User: The target is a STAS/SEC14 domain-containing protein from Hymenobacteraceae.

Target sequence: MNIFHNSFIKLDYEPTTDVLSVNMPTVNVVNMSEVKHTLEIIVEHVRSYDVKRLLVDARKTEIEIDEDIYTAIVSEFSRSLMATRLQKVARIVSSSTVRENVVKKVYGENKLTLEFKNFTDIAPAMEWLVQRER

Starting nanobody, numbered sequentially along the chain: QVQLVESGGGLVQAGASLRLSCAASGSGLDSILALFGWYRQAPGKQRELVAAILARSGSTNYADSVKGRFTISRDRAKNMVYLQMNSLKPEDTAVYYCNFDGDFFKSGRESWGQGTQVTVSS

The two are predicted to dock like this:
């Protein structure tokens, strides 16, 4: 179910699996204010819907800013998600590993209680997100 | 918390140049995510981004309509942001606003100047 959209993103929430899905936009200097705003919107929807599982589709995301700036964006976003009840984040990435290692490093350094995993395809990401743990 | 004051607008003929200035004051002007921008709004149109510059790195970007004609720059020591506008066209007629966009997840993240009118006659 679409619960939010603008020119940058679309948020789809599936209540039966408790999965919020987002397609991440390209990041550059021109759109960075909108990207910051977009990340705030995602966190607010995670909080207000009490979302437990987040699917981030970054396959079409281009990063056109310096790595240290991108790391700062990802760090603030991950820190804000930790203040919610979110439990799992699945990220779908392209075959380019350089910028995706920034996200993995940030999640590792923050000693997150939520689970984070990268995937290259949506089906295995969804399977992992919805699996139950005992 | 961040205050911005624009100056340098005016009436010019097509093909002329103008330089807009934005004086910034306050805290956080050099944070790693701090971004300065020039926006413009023509009568009956939505406000649009013209140019942006990252405060710390100095990386810039421009709207397609102004590439090659406009240059954004920053004097970090004076906390001044400039927009050099060359080869002005009647289509560039608008109120130009300086913008600051700071850190995430804080109230008052964006600040706007009062705007300065640029009018380009044909």
């Amino acid at each position: 179910m679409n619960i939010f959209h603008n020119s940058f993103i679309k948020l789809d929430y599936e209540p039966t699996t408790d999965v919020l899905s987002v397609n991440m936009p390209t990041v550059n200097v021109v759109n960075m204010s909108e990207v910051k705003h977009t990340l705030e919107i995602i966190v607010e929807h995670v909080r207000s819907y009490d979302v437990k599982r987040l699917l981030v589709d970054a396959r079409k995301t281009e990063i056109e800013i310096d790595e240290d700036i991108y790391t700062a964006i990802v760090s603030e976003f991950s820190r804000s998600l930790m203040a919610t009840r979110l439990q799992k984040v699945a990220r779908i990435v392209s075959s380019s590993t350089v910028r995706e290692n920034v996200v993995k490093k940030v999640y590792g350094e923050n000693k997150l209680t939520l689970e984070f995993k990268n995937f290259t395809d949506i089906a295995p990401a969804m399977e992992w997100l919805v699996q139950r743990e005992r | 918390q961040v205050q911005l004051v624009e100056s340098g607008g005016g009436l010019v003929q097509a093909g002329a140049s103008l330089r807009l200035s934005c004086a910034a004051s306050g805290s956080g002007l050099d944070s790693i995510l701090a971004l300065f921008g020039w926006y413009r709004q023509a009568p009956g149109k939505q406000r649009e981004l013209v140019a942006a510059i990252l405060a710390r790195s100095g990386s810039t970007n421009y709207a397609d309509s102004v590439k090659g004609r406009f240059t954004i720059s920053r004097d970090r020591a004076k906390n001044m942001v400039y927009l050099q506008m060359n080869s002005l066209k009647p289509e560039d007629t608008a109120v130009y606003y300086c913008n600051f966009d700071g850190d995430f997840f804080k109230s008052g993240r964006e600040s706007w100047g009062q705007g300065t009118q640029v009018t380009v006659s044909s």

Reply: All structures and outcomes here are computed rather than measured, so real binding may differ.

User: What does L33E do in the first step?

Reply: The binder's L33, in CDR1, rests against the target's helical residues A72 and I73, and its backbone hydrogen-bonds to target K36. With glutamate there, the nanobody is predicted to bind much more weakly. No reliable binding pose emerges, probably because a charge is costly to bury against nonpolar side chains. The starting design remains the parent sequence.

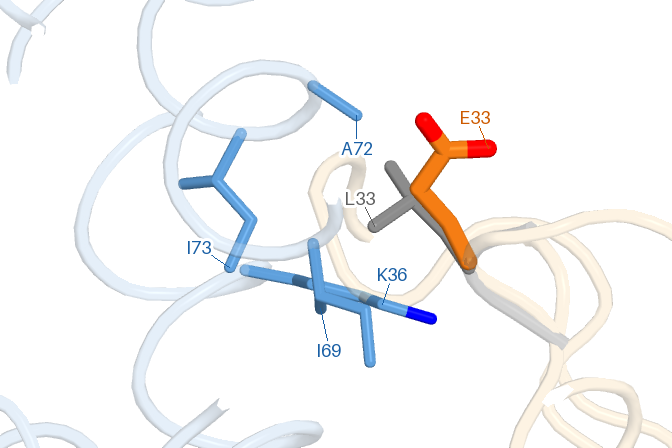
L33E overlaid on the earlier design's pose, with the old side chain in gray, the new one in orange and target K36, I69, A72 and I73 in blue. Only one of the repeated predictions is pictured each time, with dashes for its possible hydrogen bonds; the description keeps to bonds found in a majority of the models.

User: What about L54T?

Reply: L54, in the binder's CDR2, touches target V29 and M32. This replacement is predicted to tighten binding. Threonine keeps the V29 contact and trades M32 for I69, while binder S57 gains a hydrogen bond to target D66. A shorter side chain may let the loop settle closer to the target. L54T enters the parent sequence.

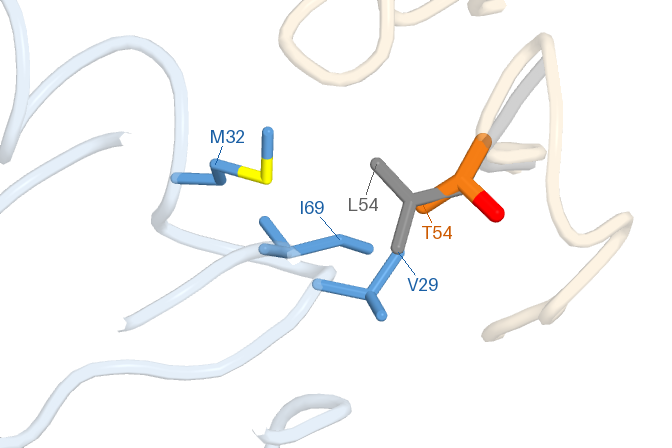
L54T beside target V29, M32 and I69.

User: How does L33E fare with T54 in place?

Reply: Binder L33 still meets target A72 and I73, with its backbone bonded to K36. Much weaker binding is again predicted, and the variant cannot be placed with confidence. The change in CDR2 apparently does not make a charge acceptable here, so leucine stays.

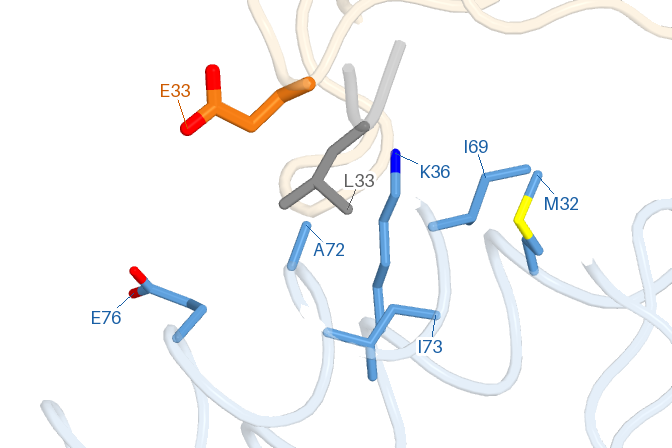
L33E among target M32, K36, I69, A72, I73 and E76.

User: And L33T?

Reply: This step puts a small, uncharged polar residue in place of the leucine lying against target A72 and I73. The variant is predicted to bind much more weakly than the parent sequence and is dropped. Its pose is uncertain, but the result suggests that even a hydroxyl is unwelcome on this nonpolar patch.

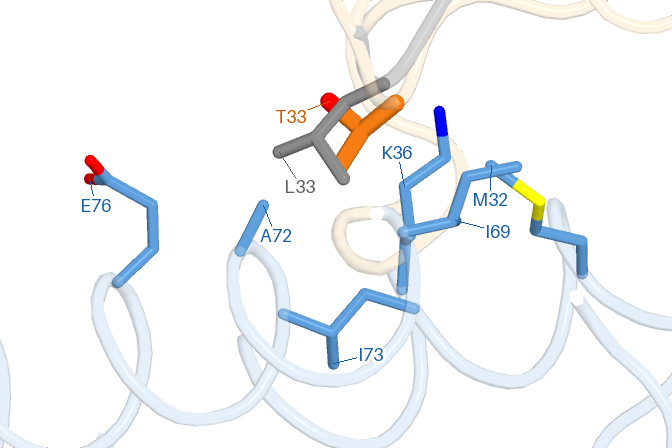
L33T laid onto the earlier design's pose, near target K36, I69, A72 and I73.

User: What happens with N61A?

Reply: N61, in the binder's CDR2, lies against the target's loop residues V29 and V30. The alanine version is predicted to bind more tightly. It touches the same valines, so the contacts alone do not explain the gain, though a methyl group plausibly suits them better than a polar amide. The parent sequence now carries L54T+N61A.

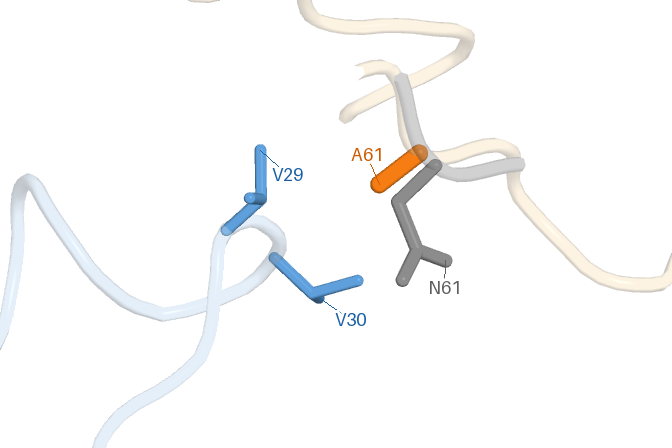
N61A next to target V29 and V30.

User: What does L33E do on that background?

Reply: The binder's leucine again starts out against target A72 and I73, with its backbone bond to K36. Binding is predicted to be weaker. This time there is a pose to inspect: E33 keeps the backbone bond, loses the nonpolar contacts and sits near target E76, which probably repels it. Elsewhere, binder I32 leaves target A72, binder F105 leaves target L39, and binder R109 is no longer close to target K36. The parent sequence is unchanged.

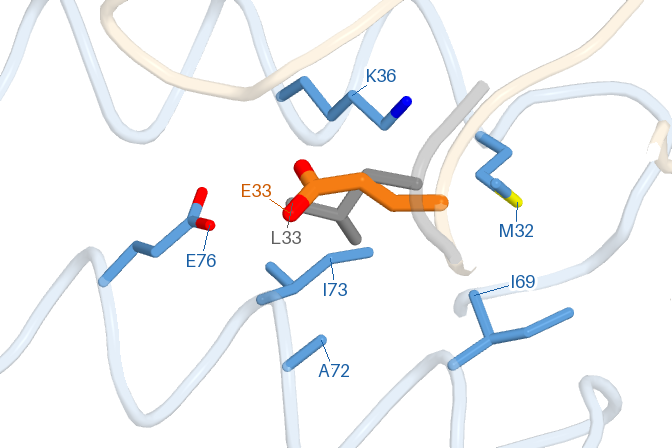
L33E with target K36, A72, I73 and E76 around it.

User: How about R109A?

Reply: R109, in the binder's CDR3, forms a salt bridge with target E40 but also lies near the similarly charged target K36. With alanine, the nanobody is predicted to bind more weakly. A109 makes no lasting contact, suggesting that the salt bridge is worth more than any relief from repulsion. Arginine is retained.

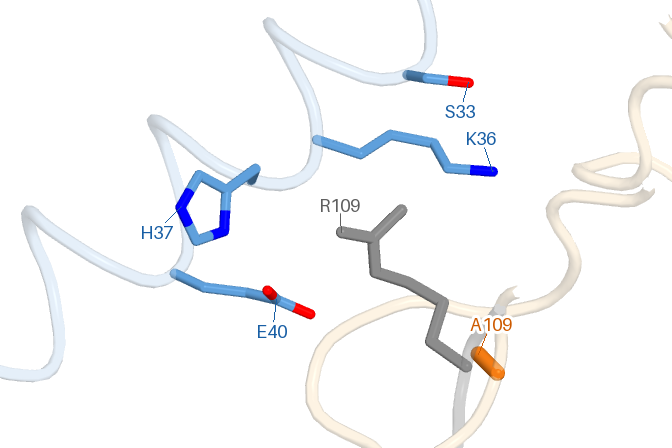
R109A facing target S33, K36, H37 and E40.

User: What comes of F104V?

Reply: The binder's F104, also in CDR3, touches target K36, L39, E40, I73 and E76. The variant is predicted to bind about as tightly as the parent sequence. Valine reaches only K36, E40 and E76, while binder R109 now rests against target K36 without the close approach of their charges. Either the ring is dispensable or these changes offset each other. The replacement is not carried forward.

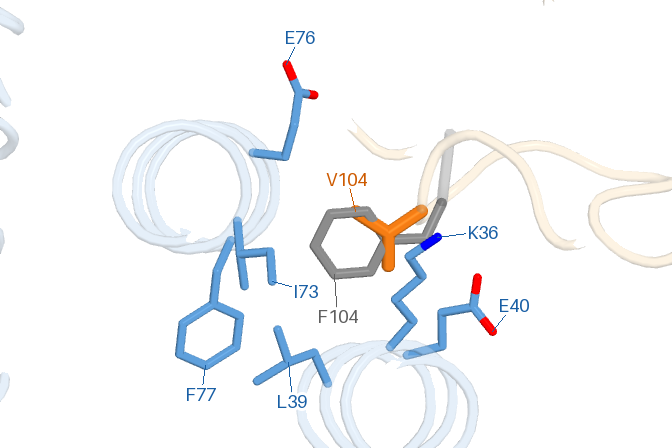
F104V amid target K36, L39, E40, I73, E76 and F77.

User: And F105T, next door?

Reply: Binder F105 spans the target's helices, contacting L39, E40 and V43 along with E76, F77 and S80, and its backbone hydrogen-bonds to E40. The prediction is for weaker binding. Threonine retains only the E76 contact, although binder F104 picks up target F77. A small polar side chain probably cannot fill the space the ring occupies, and F105 stays.

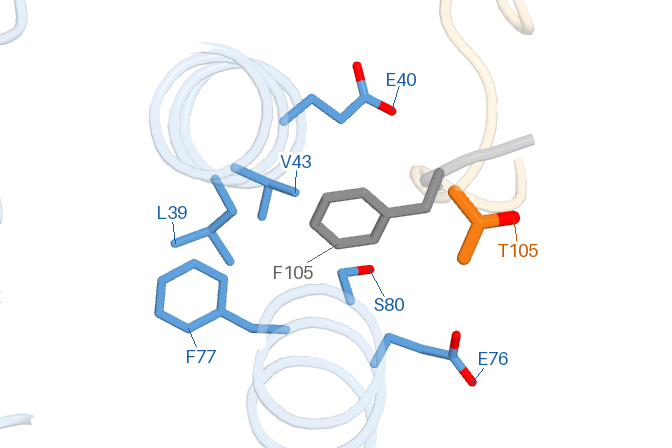
F105T with target L39, E40, V43, E76, F77 and S80.

User: What does S57R+F104I do?

Reply: In the parent sequence, S57 in CDR2 hydrogen-bonds to target D66, and F104 meets target K36, L39, E40, I73 and E76. The double variant is predicted to bind more tightly. R57 lies along target D66, D68 and I69 and forms a salt bridge with D68. I104 keeps the ring's contacts except I73, and binder R109 settles against target K36 without the close pairing of like charges. Arginine plausibly suits the acidic patch, but neither replacement is tested alone, so neither can take the credit. Both join the parent sequence.

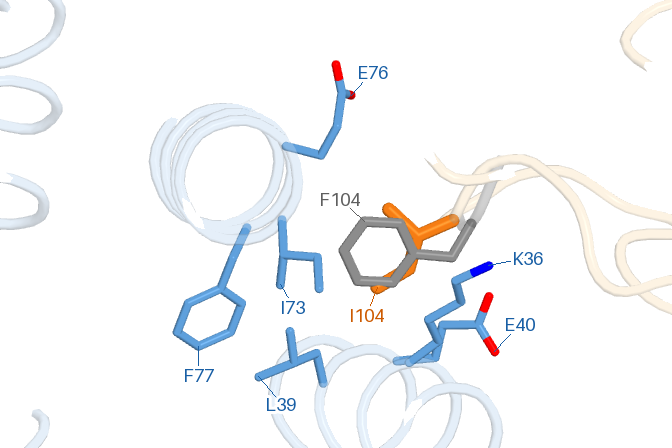
F104I against target K36, L39, E40, I73, E76 and F77.

User: What is the effect of A52D?

Reply: A52, in the binder's CDR2, only grazes target V29. The aspartate variant is predicted to bind much more weakly and is set aside. With no dependable pose the cause is uncertain, but there may be neither room nor enough water for a carboxylate beside that nonpolar loop.

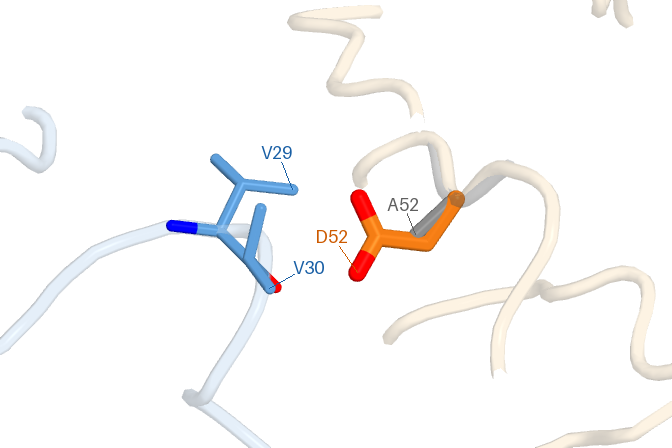
A52D superimposed on the earlier design's pose, by target V29 and V30.

User: How does S59A+R109Y turn out?

Reply: Binder S59, in CDR2, hydrogen-bonds to target D66, while R109 leans on target K36 and E40 and forms its salt bridge with E40. Together the replacements are predicted to weaken binding. A59 just brushes target V29 and D66, and Y109 finds no stable partner. Binder L35 also loses target M32, and binder I104 loses target L39 and E40. Removing the polar links is a likely cause, though their shares cannot be separated. Neither replacement is kept.

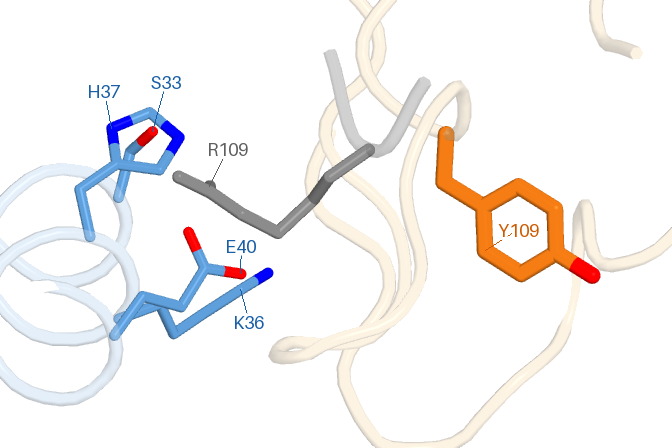
R109Y near target S33, K36, H37 and E40.

User: What about R109Q alone?

Reply: Neutral glutamine replaces the arginine that touches target K36 and pairs with E40. This design is predicted to bind much more weakly, and no trustworthy pose results. Every replacement tried here removes the positive charge, which points to the salt bridge, but the contacts do not explain why glutamine costs so much. The parent sequence keeps R109.

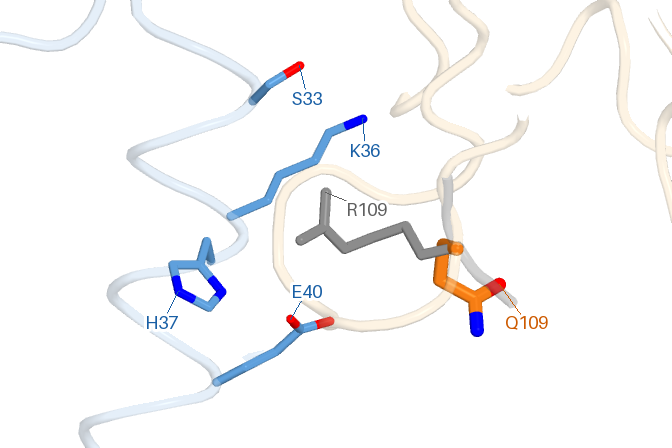
R109Q placed on the earlier design's pose, with target S33, K36, H37 and E40.

User: What does T54S change?

Reply: Binder T54 contacts target V29 and I69, and serine amounts to removing its methyl group. Weaker binding is predicted. S54 loses V29 and scarcely reaches I69, so threonine stays. Since leucine also does less well in the predictions, this position seems to favor a compact side chain with some nonpolar bulk.

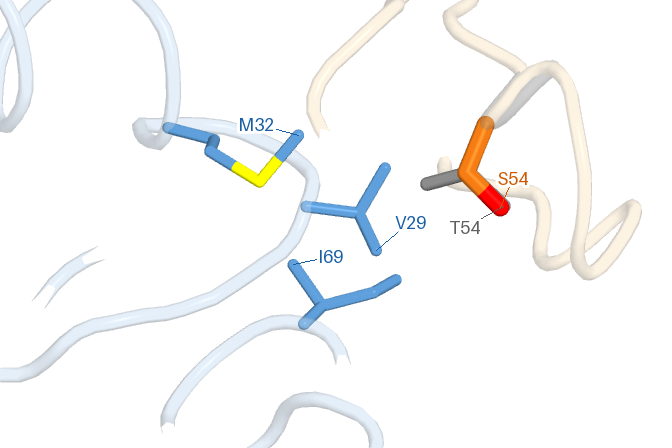
T54S alongside target V29, M32 and I69.

User: And L33F+S59P?

Reply: This step alters the leucine that touches target A72 and I73 and the serine that hydrogen-bonds to target D66. The resulting nanobody is predicted to bind much more weakly, with no convincing placement on the target. The ring may be too bulky, or proline may distort CDR2 while removing the serine's hydroxyl. Either or both could be responsible, and the pair is discarded.

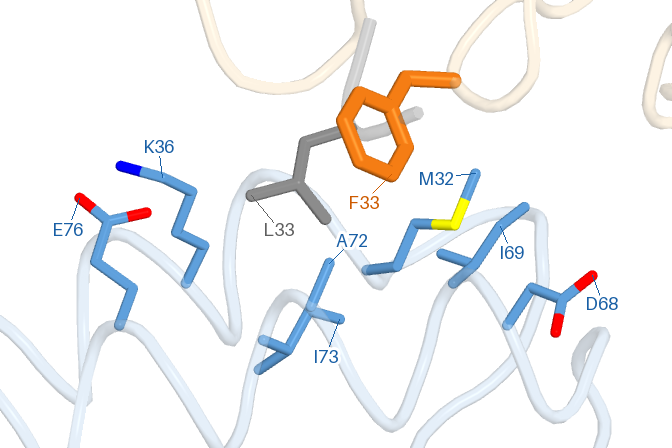
L33F among target K36, D68, I69, A72, I73 and E76.

User: What happens with L33V?

Reply: Valine shortens the binder side chain that rests on target A72 and I73. Predicted binding is essentially unchanged. V33 keeps those contacts and the backbone bond to target K36, and now also leans against K36. Valine and threonine are similar in shape, so their contrast suggests that nonpolar character matters here, although they are tried on different backgrounds. The parent sequence retains L33.

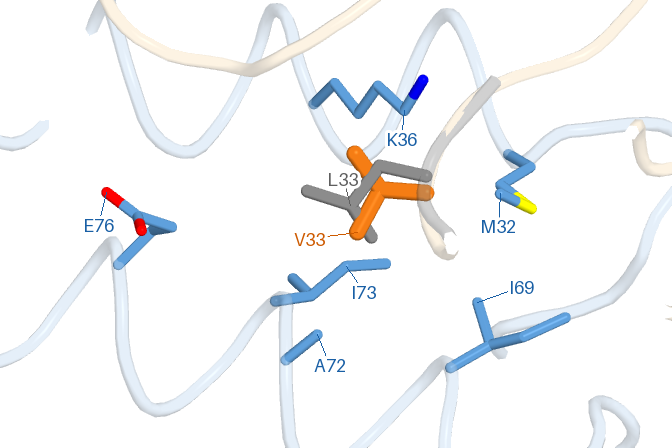
L33V surrounded by target M32, K36, I69, A72, I73 and E76.

User: How does F105L fare?

Reply: The ring of binder F105 reaches target L39, E40, V43, E76, F77 and S80. With leucine instead, the design is predicted to bind more weakly. L105 preserves the backbone bond to E40 and still touches E40, V43 and S80, but loses L39, E76 and F77. Binder I104 meanwhile trades target E40 for I73. Being nonpolar seems insufficient without the ring's breadth, so F105 remains.

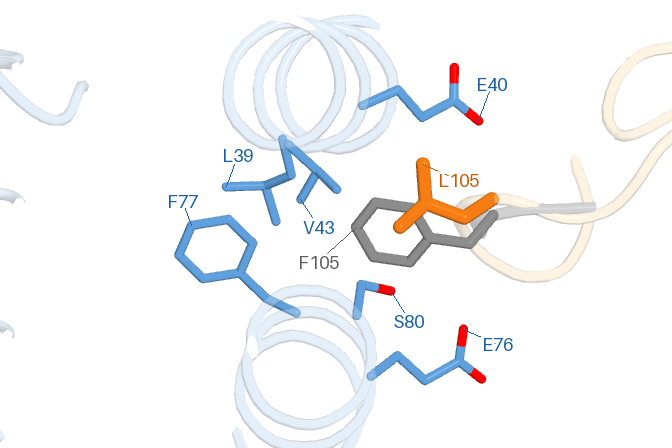
F105L beside target L39, E40, V43, E76, F77 and S80.

User: Which design comes out best overall?

Reply: The one carrying L54T+S57R+N61A+F104I. It is predicted to bind much more tightly than the starting nanobody, with moderate confidence in the modelled interface.

Its sequence: QVQLVESGGGLVQAGASLRLSCAASGSGLDSILALFGWYRQAPGKQRELVAAITARRGSTAYADSVKGRFTISRDRAKNMVYLQMNSLKPEDTAVYYCNFDGDIFKSGRESWGQGTQVTVSS

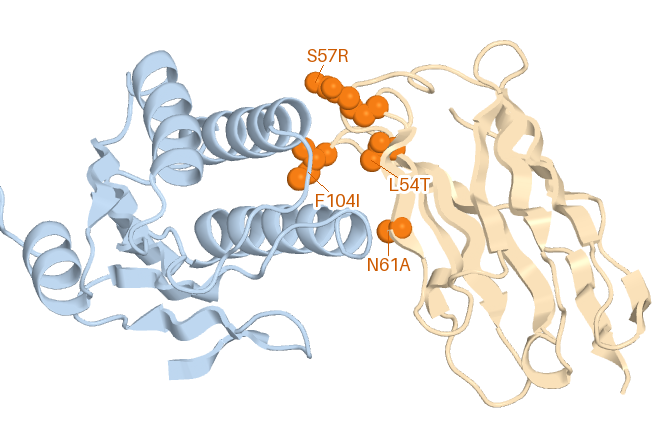
The whole final complex, with the target in pale blue, the binder in pale orange and the side chains that differ from the start as orange spheres.

User: What does this target want from a binder?

Reply: Against the target's helices, the predictions favor a broad aromatic ring at binder position 105, leucine or valine at 33, and arginine at 109 to pair with target E40. Position 104 accepts several nonpolar side chains. Backbone hydrogen bonds from binder L33, D101 and G102 hold target K36, and D101 adds a salt bridge to it, though positions 101 and 102 are untested.

In CDR2, the predictions favor compact residues against the target's V29 and V30 loop, with threonine at 54 and alanine at 61. Binder R57 and S59 complement target D68 and D66, although each is changed only alongside another replacement.

They disfavor acidic or polar side chains at binder position 33, aspartate at 52, trimming 54 to serine, shrinking 105 and removing the positive charge at 109.